Scientist: What surface of the target does this nanobody cover?

Colleague: A mostly helical patch of a VapC family toxin, from a type II toxin-antitoxin system of an unclassified Saccharopolyspora. It mixes aromatic and aliphatic side chains with charged ones. All structures and binding outcomes here are computed predictions, not laboratory measurements.

Scientist: The target sequence is: MKQYLVDTSVWIDFLRGIPGGSHDVMKDLGQDTDCIATTEPVIMELRAGAVGTRLARIEGTLNRFAQLGVQPTTDFFVAADLYRQVRRNGNTVRSMVDCLIAAVAIRTGATLVHRDRDYALLADIATELRVRSALD

The starting nanobody is: QVQLVESGGGLVQAGGSLRLSCAASGSIFNILVMGWYRQAPGKQREVVATSYDEDDLEYADSVKGRFTISRDNDKNTVDLQMNNLKPEDTADYYCRALILTRGGKWGWYWGQGTQVTVSS

This is the structural model for those sequences.
């Protein structure tokens, strides 16, 4: 079953009803939400968000979706390797959490839905990372 | 099938008050977000107020202190109490909600709208 791991910023855009790429992608995925997956680092960032979005209602909904759990040793090591590889290519990702989310997507085979150019940089160095951009 | 139905629009004199109500119906598992938008003639649709939960509310600057949004999760309703109305509040008012259906689909739904006219 193909799974889509939705990044934090795409969730926030969608929950706020912001028109654009995040809304369009999430509307498309909403035709069959059984394909939607979550992971702890995304949930962590949603809970940490201070802007007008309460997680309580979304957590009740997120419990319906497939939960792609972080594998503590493996995913952190892959995240660190991804970060180093981007830097060796002359680029920088701004968040180690993005690298951790990417590591989960690589291990599980899920397609990472995002609107952050840092994930495009990660996909350039890690061919096994499948991405779907919500930019534009 | 999910449906949003607004009520309470009408004609009111400036300085007056009006209460809009929106009821969501259909095969609903959860409602994540409910809110009110408006569109004046010749203008783009704009957000008026949003309820992310019963106690997590957000208002456009132009209506703060005059409008109050309230949400009832048991009834799947959202109301907009509009006080001290001004002619520039004249618009079609639309309910909008982000709804997860029991069939496992989600989307942003719009109501049909209700007209508010504020006369001077």
């Amino acid at each position: 079953m193909k799974q889509y791991l939705v990044d934090t910023s795409v969730w926030i855009d969608f929950l706020r009803g912001i028109p654009g790429g995040s809304h369009d992608v999430m509307k498309d995925l909403g035709q069959d939400t059984d394909c939607i997956a979550t992971t702890e680092p995304v949930i962590m960032e949603l809970r940490a968000g201070a802007v007008g979005t309460r997680l309580a209602r979304i957590e009740g909904t997120l419990n319906r979706f497939a939960q792609l759990g972080v594998q503590p040793t493996t995913d952190f090591f892959v995240a660190a390797d991804l970060y180093r590889q981007v830097r060796r290519n002359g680029n920088t990702v701004r968040s180690m959490v993005d690298c951790l989310i990417a590591a989960v997507a690589i291990r599980t085979g899920a397609t990472l839905v995002h609107r952050d150019r840092d994930y495009a940089l990660l996909a350039d160095i890690a061919t096994e990372l499948r991405v779907r951009s919500a930019l534009d | 099938q999910v449906q949003l139905v607004e009520s309470g629009g009408g004609l009111v004199q400036a300085g007056g008050s009006l209460r809009l109500s929106c009821a969501a119906s259909g095969s609903i598992f959860n409602i994540l977000v409910m809110g009110w938008y408006r569109q004046a003639p010749g203008k783009q649709r704009e957000v008026v107020a949003t309820s992310y939960d019963e106690d997590d509310l957000e208002y456009a600057d132009s209506v703060k202190g005059r409008f109050t949004i309230s949400r009832d999760n048991d009834k799947n309703t959202v109301d907009l109490q509009m006080n001290n109305l001004k002619p520039e509040d004249t618009a079609d008012y639309y309910c909008r909600a982000l709804i997860l259906t029991r069939g496992g689909k989600w989307g942003w739904y719009w109501g049909q709208g209700t007209q508010v006219t504020v006369s001077s």

Numbering runs sequentially along each chain, without an antibody scheme. Each trial alters the template, meaning the best binder so far. What does K105R in CDR3 do?

Colleague: It ranks lower. Binder K105 rests against target Q31, and with arginine the complex has no reliable pose. The charge is preserved, so side-chain shape may matter, but the contacts don't settle it.

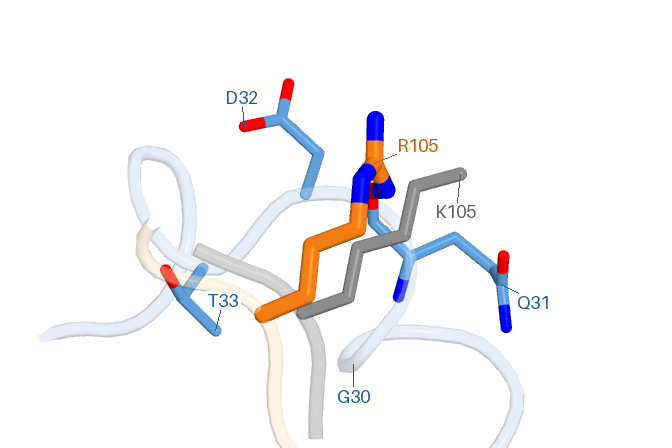
K105R beside target G30, Q31, D32 and T33, with the old side chain gray, the new one orange and target residues blue. Here and below, any dashes link polar atoms that lie close in one sampled model; the text counts only contacts that most of the models share.

Scientist: What about D56H in CDR2 with W108T in CDR3?

Colleague: A large predicted loss. Binder D56 forms a salt bridge with target R54. Binder W108 hydrogen-bonds to the backbone of target F14 and lies across F14 through G17 and H23. The variant's placement is uncertain. Threonine probably cannot cover that surface, though either swap could be responsible.

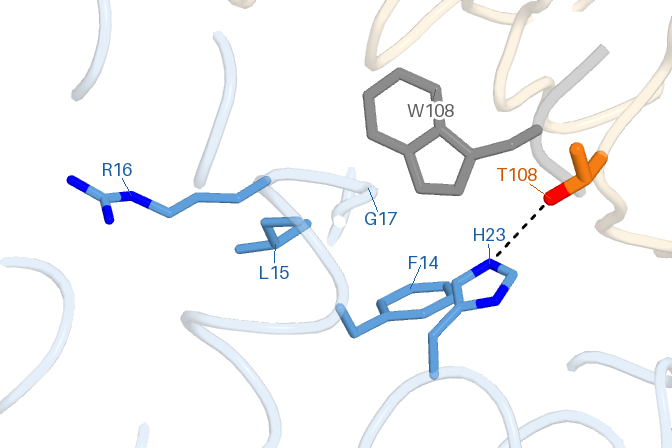
W108T with target F14, L15, R16, G17 and H23.

Scientist: And Y52S with D56Y, both in CDR2?

Colleague: The pair ranks about the same, so the template stays. Binder Y52 only grazes the target, while S52 and Y56 both lean on target R16 in a shifted pose. The salt bridge to target R54 and some CDR3 contacts disappear, but binder L32 reaches target F14 and binder K105 pairs with target D32. These changes may offset each other.

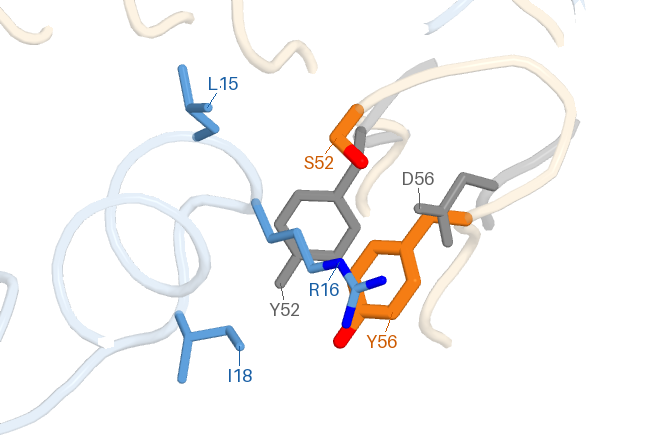
D56Y and Y52S with target L15, R16 and I18, the old binder overlaid on the new pose.

Scientist: How does N30F in CDR1 fare?

Colleague: It underperforms in silico. Binder N30 hydrogen-bonds to R57 and T61 on a target helix. A phenylalanine side chain cannot make those bonds, which may be why no dependable pose emerges.

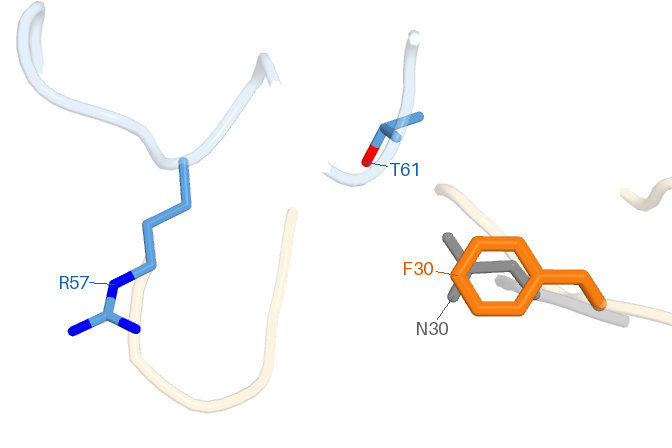
N30F with target R57 and T61.

Scientist: What about I31Y in CDR1 with E58D in CDR2?

Colleague: That ranks far worse. The backbone of binder I31 hydrogen-bonds to target R57, and binder E58 forms a salt bridge with target R16. The new contacts are unresolved. Aspartate may fall short of R16, or tyrosine may crowd CDR1; this trial cannot separate the two.

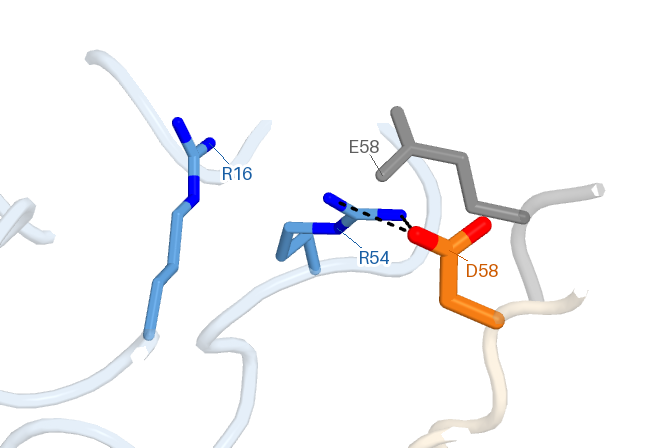
E58D with target R16 and R54.

Scientist: What happens with W106R in CDR3?

Colleague: It is computed to be strongly unfavorable. Binder W106 sits among target W11, F14, M26, I36 and F65, a hydrophobic pocket. The arginine variant cannot be placed with confidence, plausibly because burying a charge there is costly.

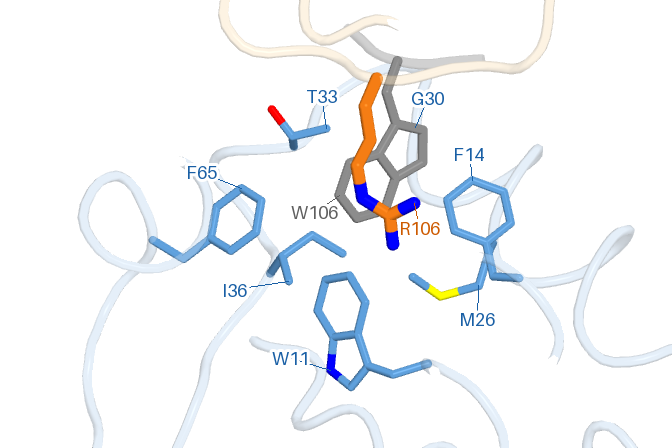
W106R overlaid on the earlier pose, with target W11, F14, M26, I36 and F65.

Scientist: And N30Y in CDR1?

Colleague: It ranks far lower. Its pose is too uncertain to show any replacement for the bonds to target R57 and T61. Both aromatic swaps lose despite tyrosine's hydroxyl, suggesting that this position suits a small polar side chain.

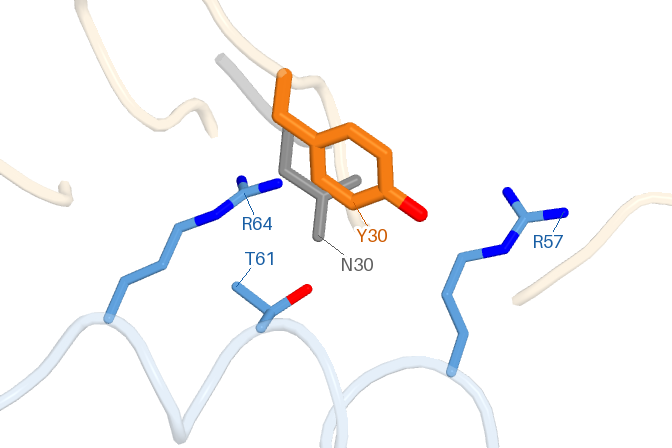
N30Y with target R57, T61 and R64.

Scientist: How about D53W in CDR2 with L98M in CDR3?

Colleague: A predicted loss. Binder D53 forms a salt bridge with target R57, and binder L98 nestles against target F14 and L15. The variant has no trustworthy pose. Removing the charge or reshaping the hydrophobic contact could each contribute.

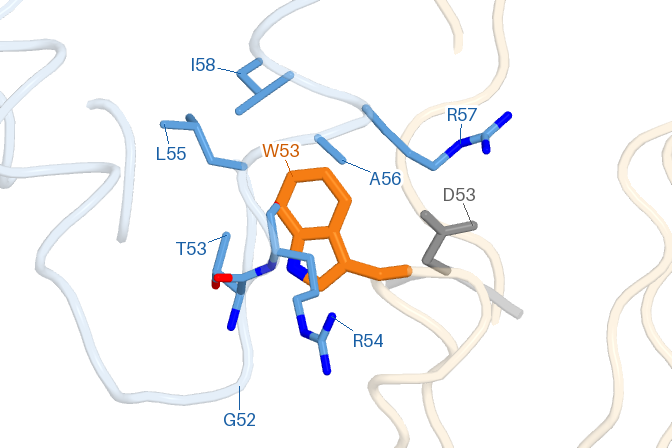
D53W overlaid on the earlier pose, with target G52 through I58.

Scientist: What does W106L in CDR3 do?

Colleague: It outperforms the template in silico by a wide margin and replaces it. Binder L106 keeps the packing against target W11 and F14 and the backbone-to-backbone hydrogen bond with target G30. It gives up tryptophan's wider contacts, including a hydrogen bond to the backbone of target M26. Leucine may fit more easily while staying hydrophobic, unlike arginine, but the contacts alone don't explain the gain.

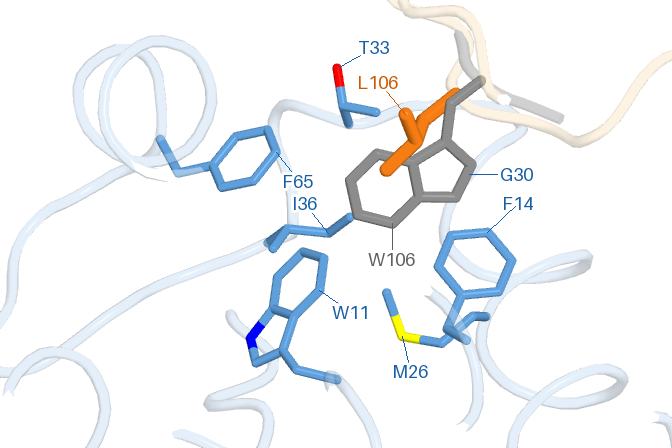
W106L with target W11, F14, M26, G30, T33, I36 and F65.

Scientist: On that template, what about L98I in CDR3?

Colleague: It ranks far worse. Both isomers touch target F14 and L15. Elsewhere, however, binder R96 loses its hydrogen bond to the backbone of target G17, and binder W108 loses target L15, although binder L32 and L100 gain contacts. Isoleucine branches closer to the backbone and may nudge its neighbors out of position.

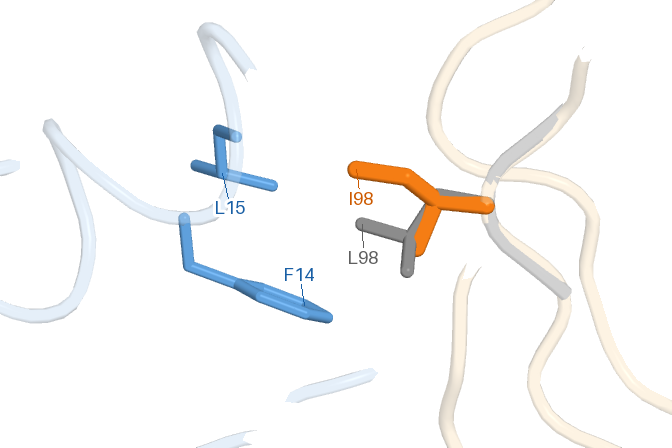
L98I with target F14 and L15.

Scientist: And D53Y in CDR2?

Colleague: It is computed to be unfavorable. In this template, binder D53 lies against target R57 without a salt bridge. Tyrosine keeps that contact and adds target I58, so lost packing is no explanation. A negative charge may still be useful near R57.

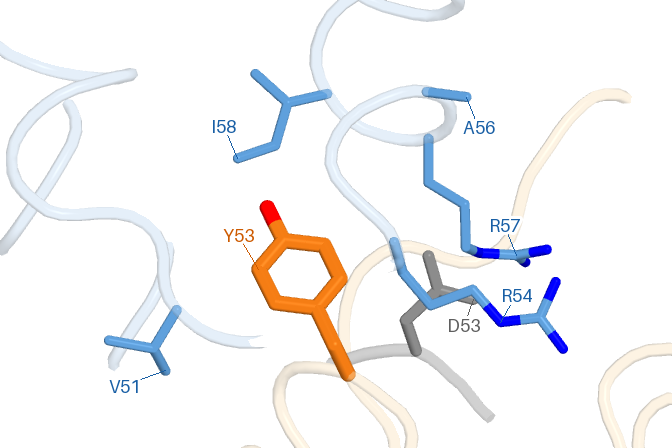
D53Y with target V51, R54, A56, R57 and I58.

Scientist: How does Y52Q in CDR2 compare?

Colleague: It ranks lower. Binder Y52 now rests on target V51, whereas glutamine touches and hydrogen-bonds to target R54. Binder D55 also gains a bond to target T53. The added bonds bring no net predicted benefit, and the contacts leave the reason unclear.

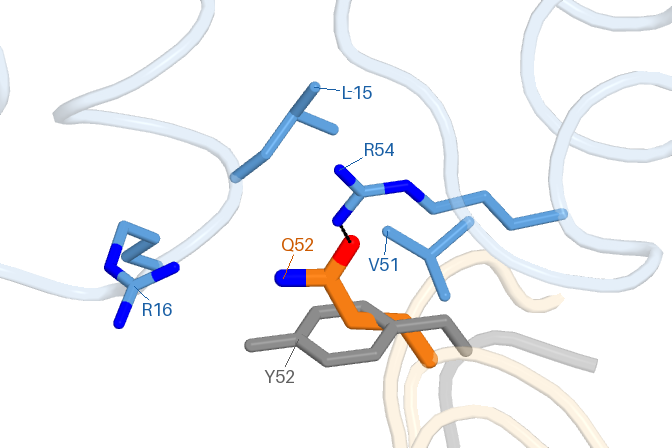
Y52Q with target L15, R16, V51 and R54.

Scientist: What about F29L in CDR1 with L98E in CDR3?

Colleague: The pair underperforms badly in silico. Binder F29 lies against target R64, and binder L98 against target F14 and L15; the variant finds no convincing pose. A carboxylate on that nonpolar patch is a plausible cause, but F29L may share the blame.

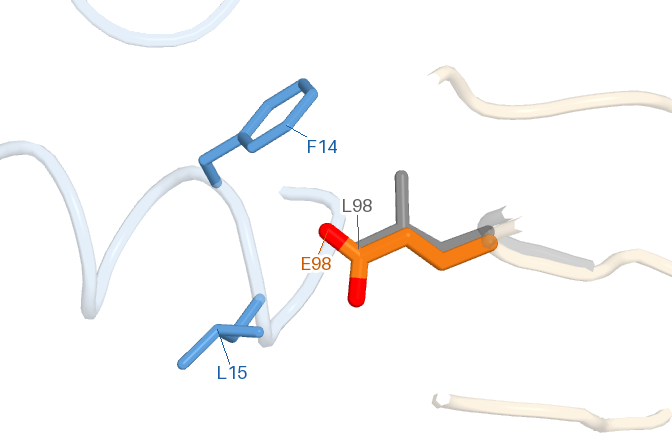
L98E overlaid on the earlier pose, with target F14 and L15.

Scientist: And Y52A with D56L in CDR2?

Colleague: The predicted loss is large. In the template, binder Y52 and D56 touch V51 and G52, respectively, in a target loop. Where the variant sits is unclear. Removing a ring while making a charged position greasy may unsettle this edge of the interface.

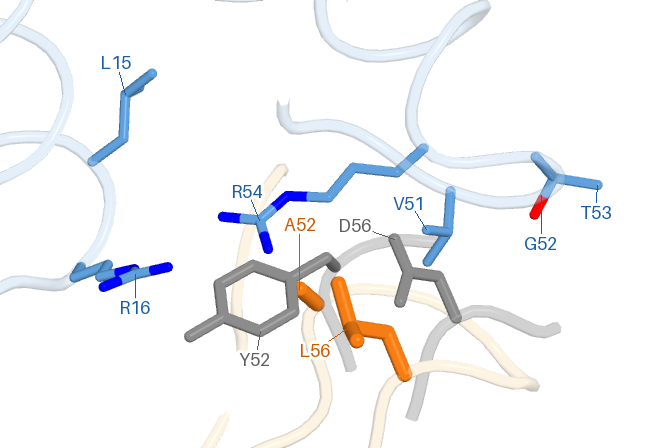
D56L and Y52A with target L15, R16 and V51 through R54.

Scientist: What comes of Y52L in CDR2 with W108S in CDR3?

Colleague: It ranks far lower. Binder position 52 trades target V51 for L15 and R54. Binder S108 holds no lasting contact, where tryptophan covers target F14, L15 and G17 and bonds to the F14 backbone. The bond from binder R96 to target G17 also goes. Losing the indole probably hurts, though it isn't tested alone.

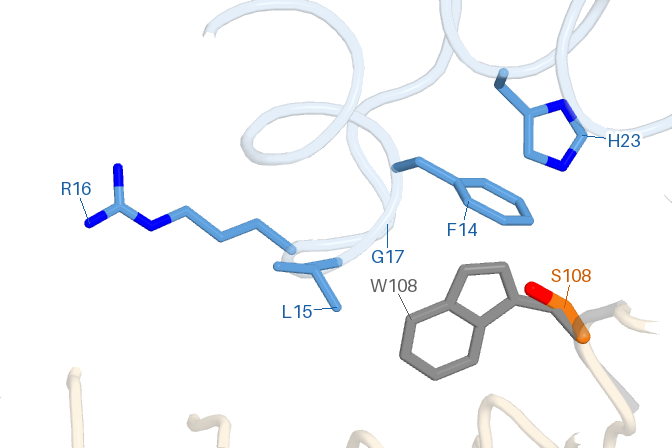
W108S with target F14, L15, R16, G17 and H23.

Scientist: How about D56S in CDR2 with G104R in CDR3?

Colleague: A predicted gain, and both swaps join the template. Where binder D56 touches target G52, serine hydrogen-bonds to the backbone of target V51. Binder R104 keeps glycine's backbone hydrogen bonds to target T33 and adds a salt bridge with target D34. Binder Y52 also comes to rest on target R16. Either swap, or both, could account for the gain.

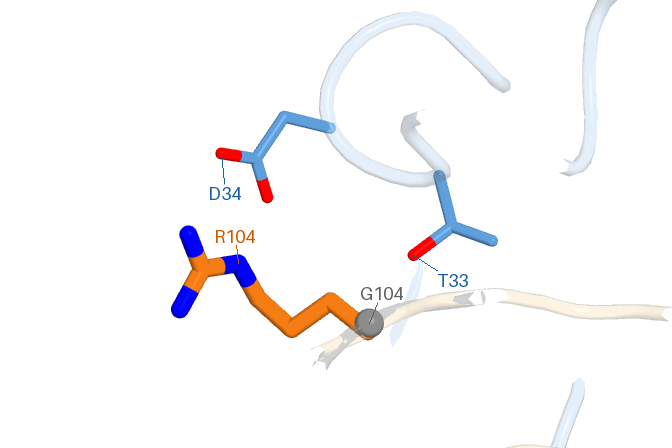
G104R with target T33 and D34.

Scientist: Which design ranks highest overall?

Colleague: The one carrying D56S, G104R and W106L. It ranks far better than the start, and its interface is predicted with confidence.

Its sequence is: QVQLVESGGGLVQAGGSLRLSCAASGSIFNILVMGWYRQAPGKQREVVATSYDEDSLEYADSVKGRFTISRDNDKNTVDLQMNNLKPEDTADYYCRALILTRGRKLGWYWGQGTQVTVSS

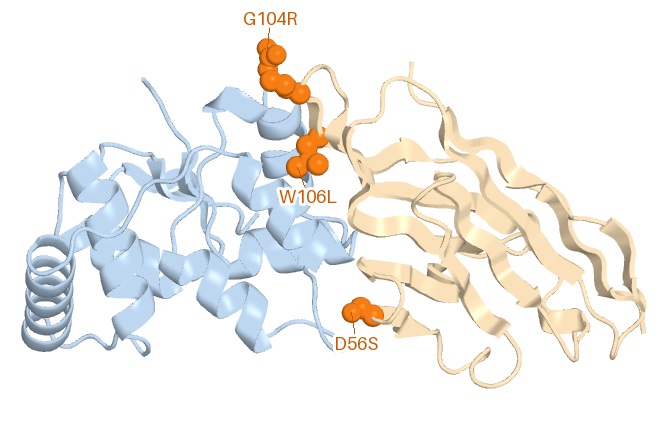
The whole final complex, with the target pale blue, the binder pale orange and the side chains changed by D56S, G104R and W106L as orange spheres.

Scientist: So what does this target want from a binder?

Colleague: The predictions favor a hydrophobic CDR3 core over target W11, F14 and L15. The clearest evidence is for leucine at binder 106, over tryptophan or arginine, and leucine at 98, over even its isomer. Tryptophan at 108 appears to supply both a broad face and a hydrogen bond, though that evidence comes from paired swaps.

Around that core, they favor matched polar groups: a small amide at binder 30 for target R57 and T61, and aspartate over tyrosine at binder 53. The best model also pairs binder E58 with target R16, and binder R96 with the backbone of target G17. Arginine at binder 104, facing target D34, is favored together with serine at binder 56.

They argue against aromatic rings at binder 30 and a positive charge at 106, and less directly against an acid at 98 or a small side chain at 108. Extra contacts alone are a poor guide here, since the largest predicted gain comes from a smaller side chain that touches less of the target.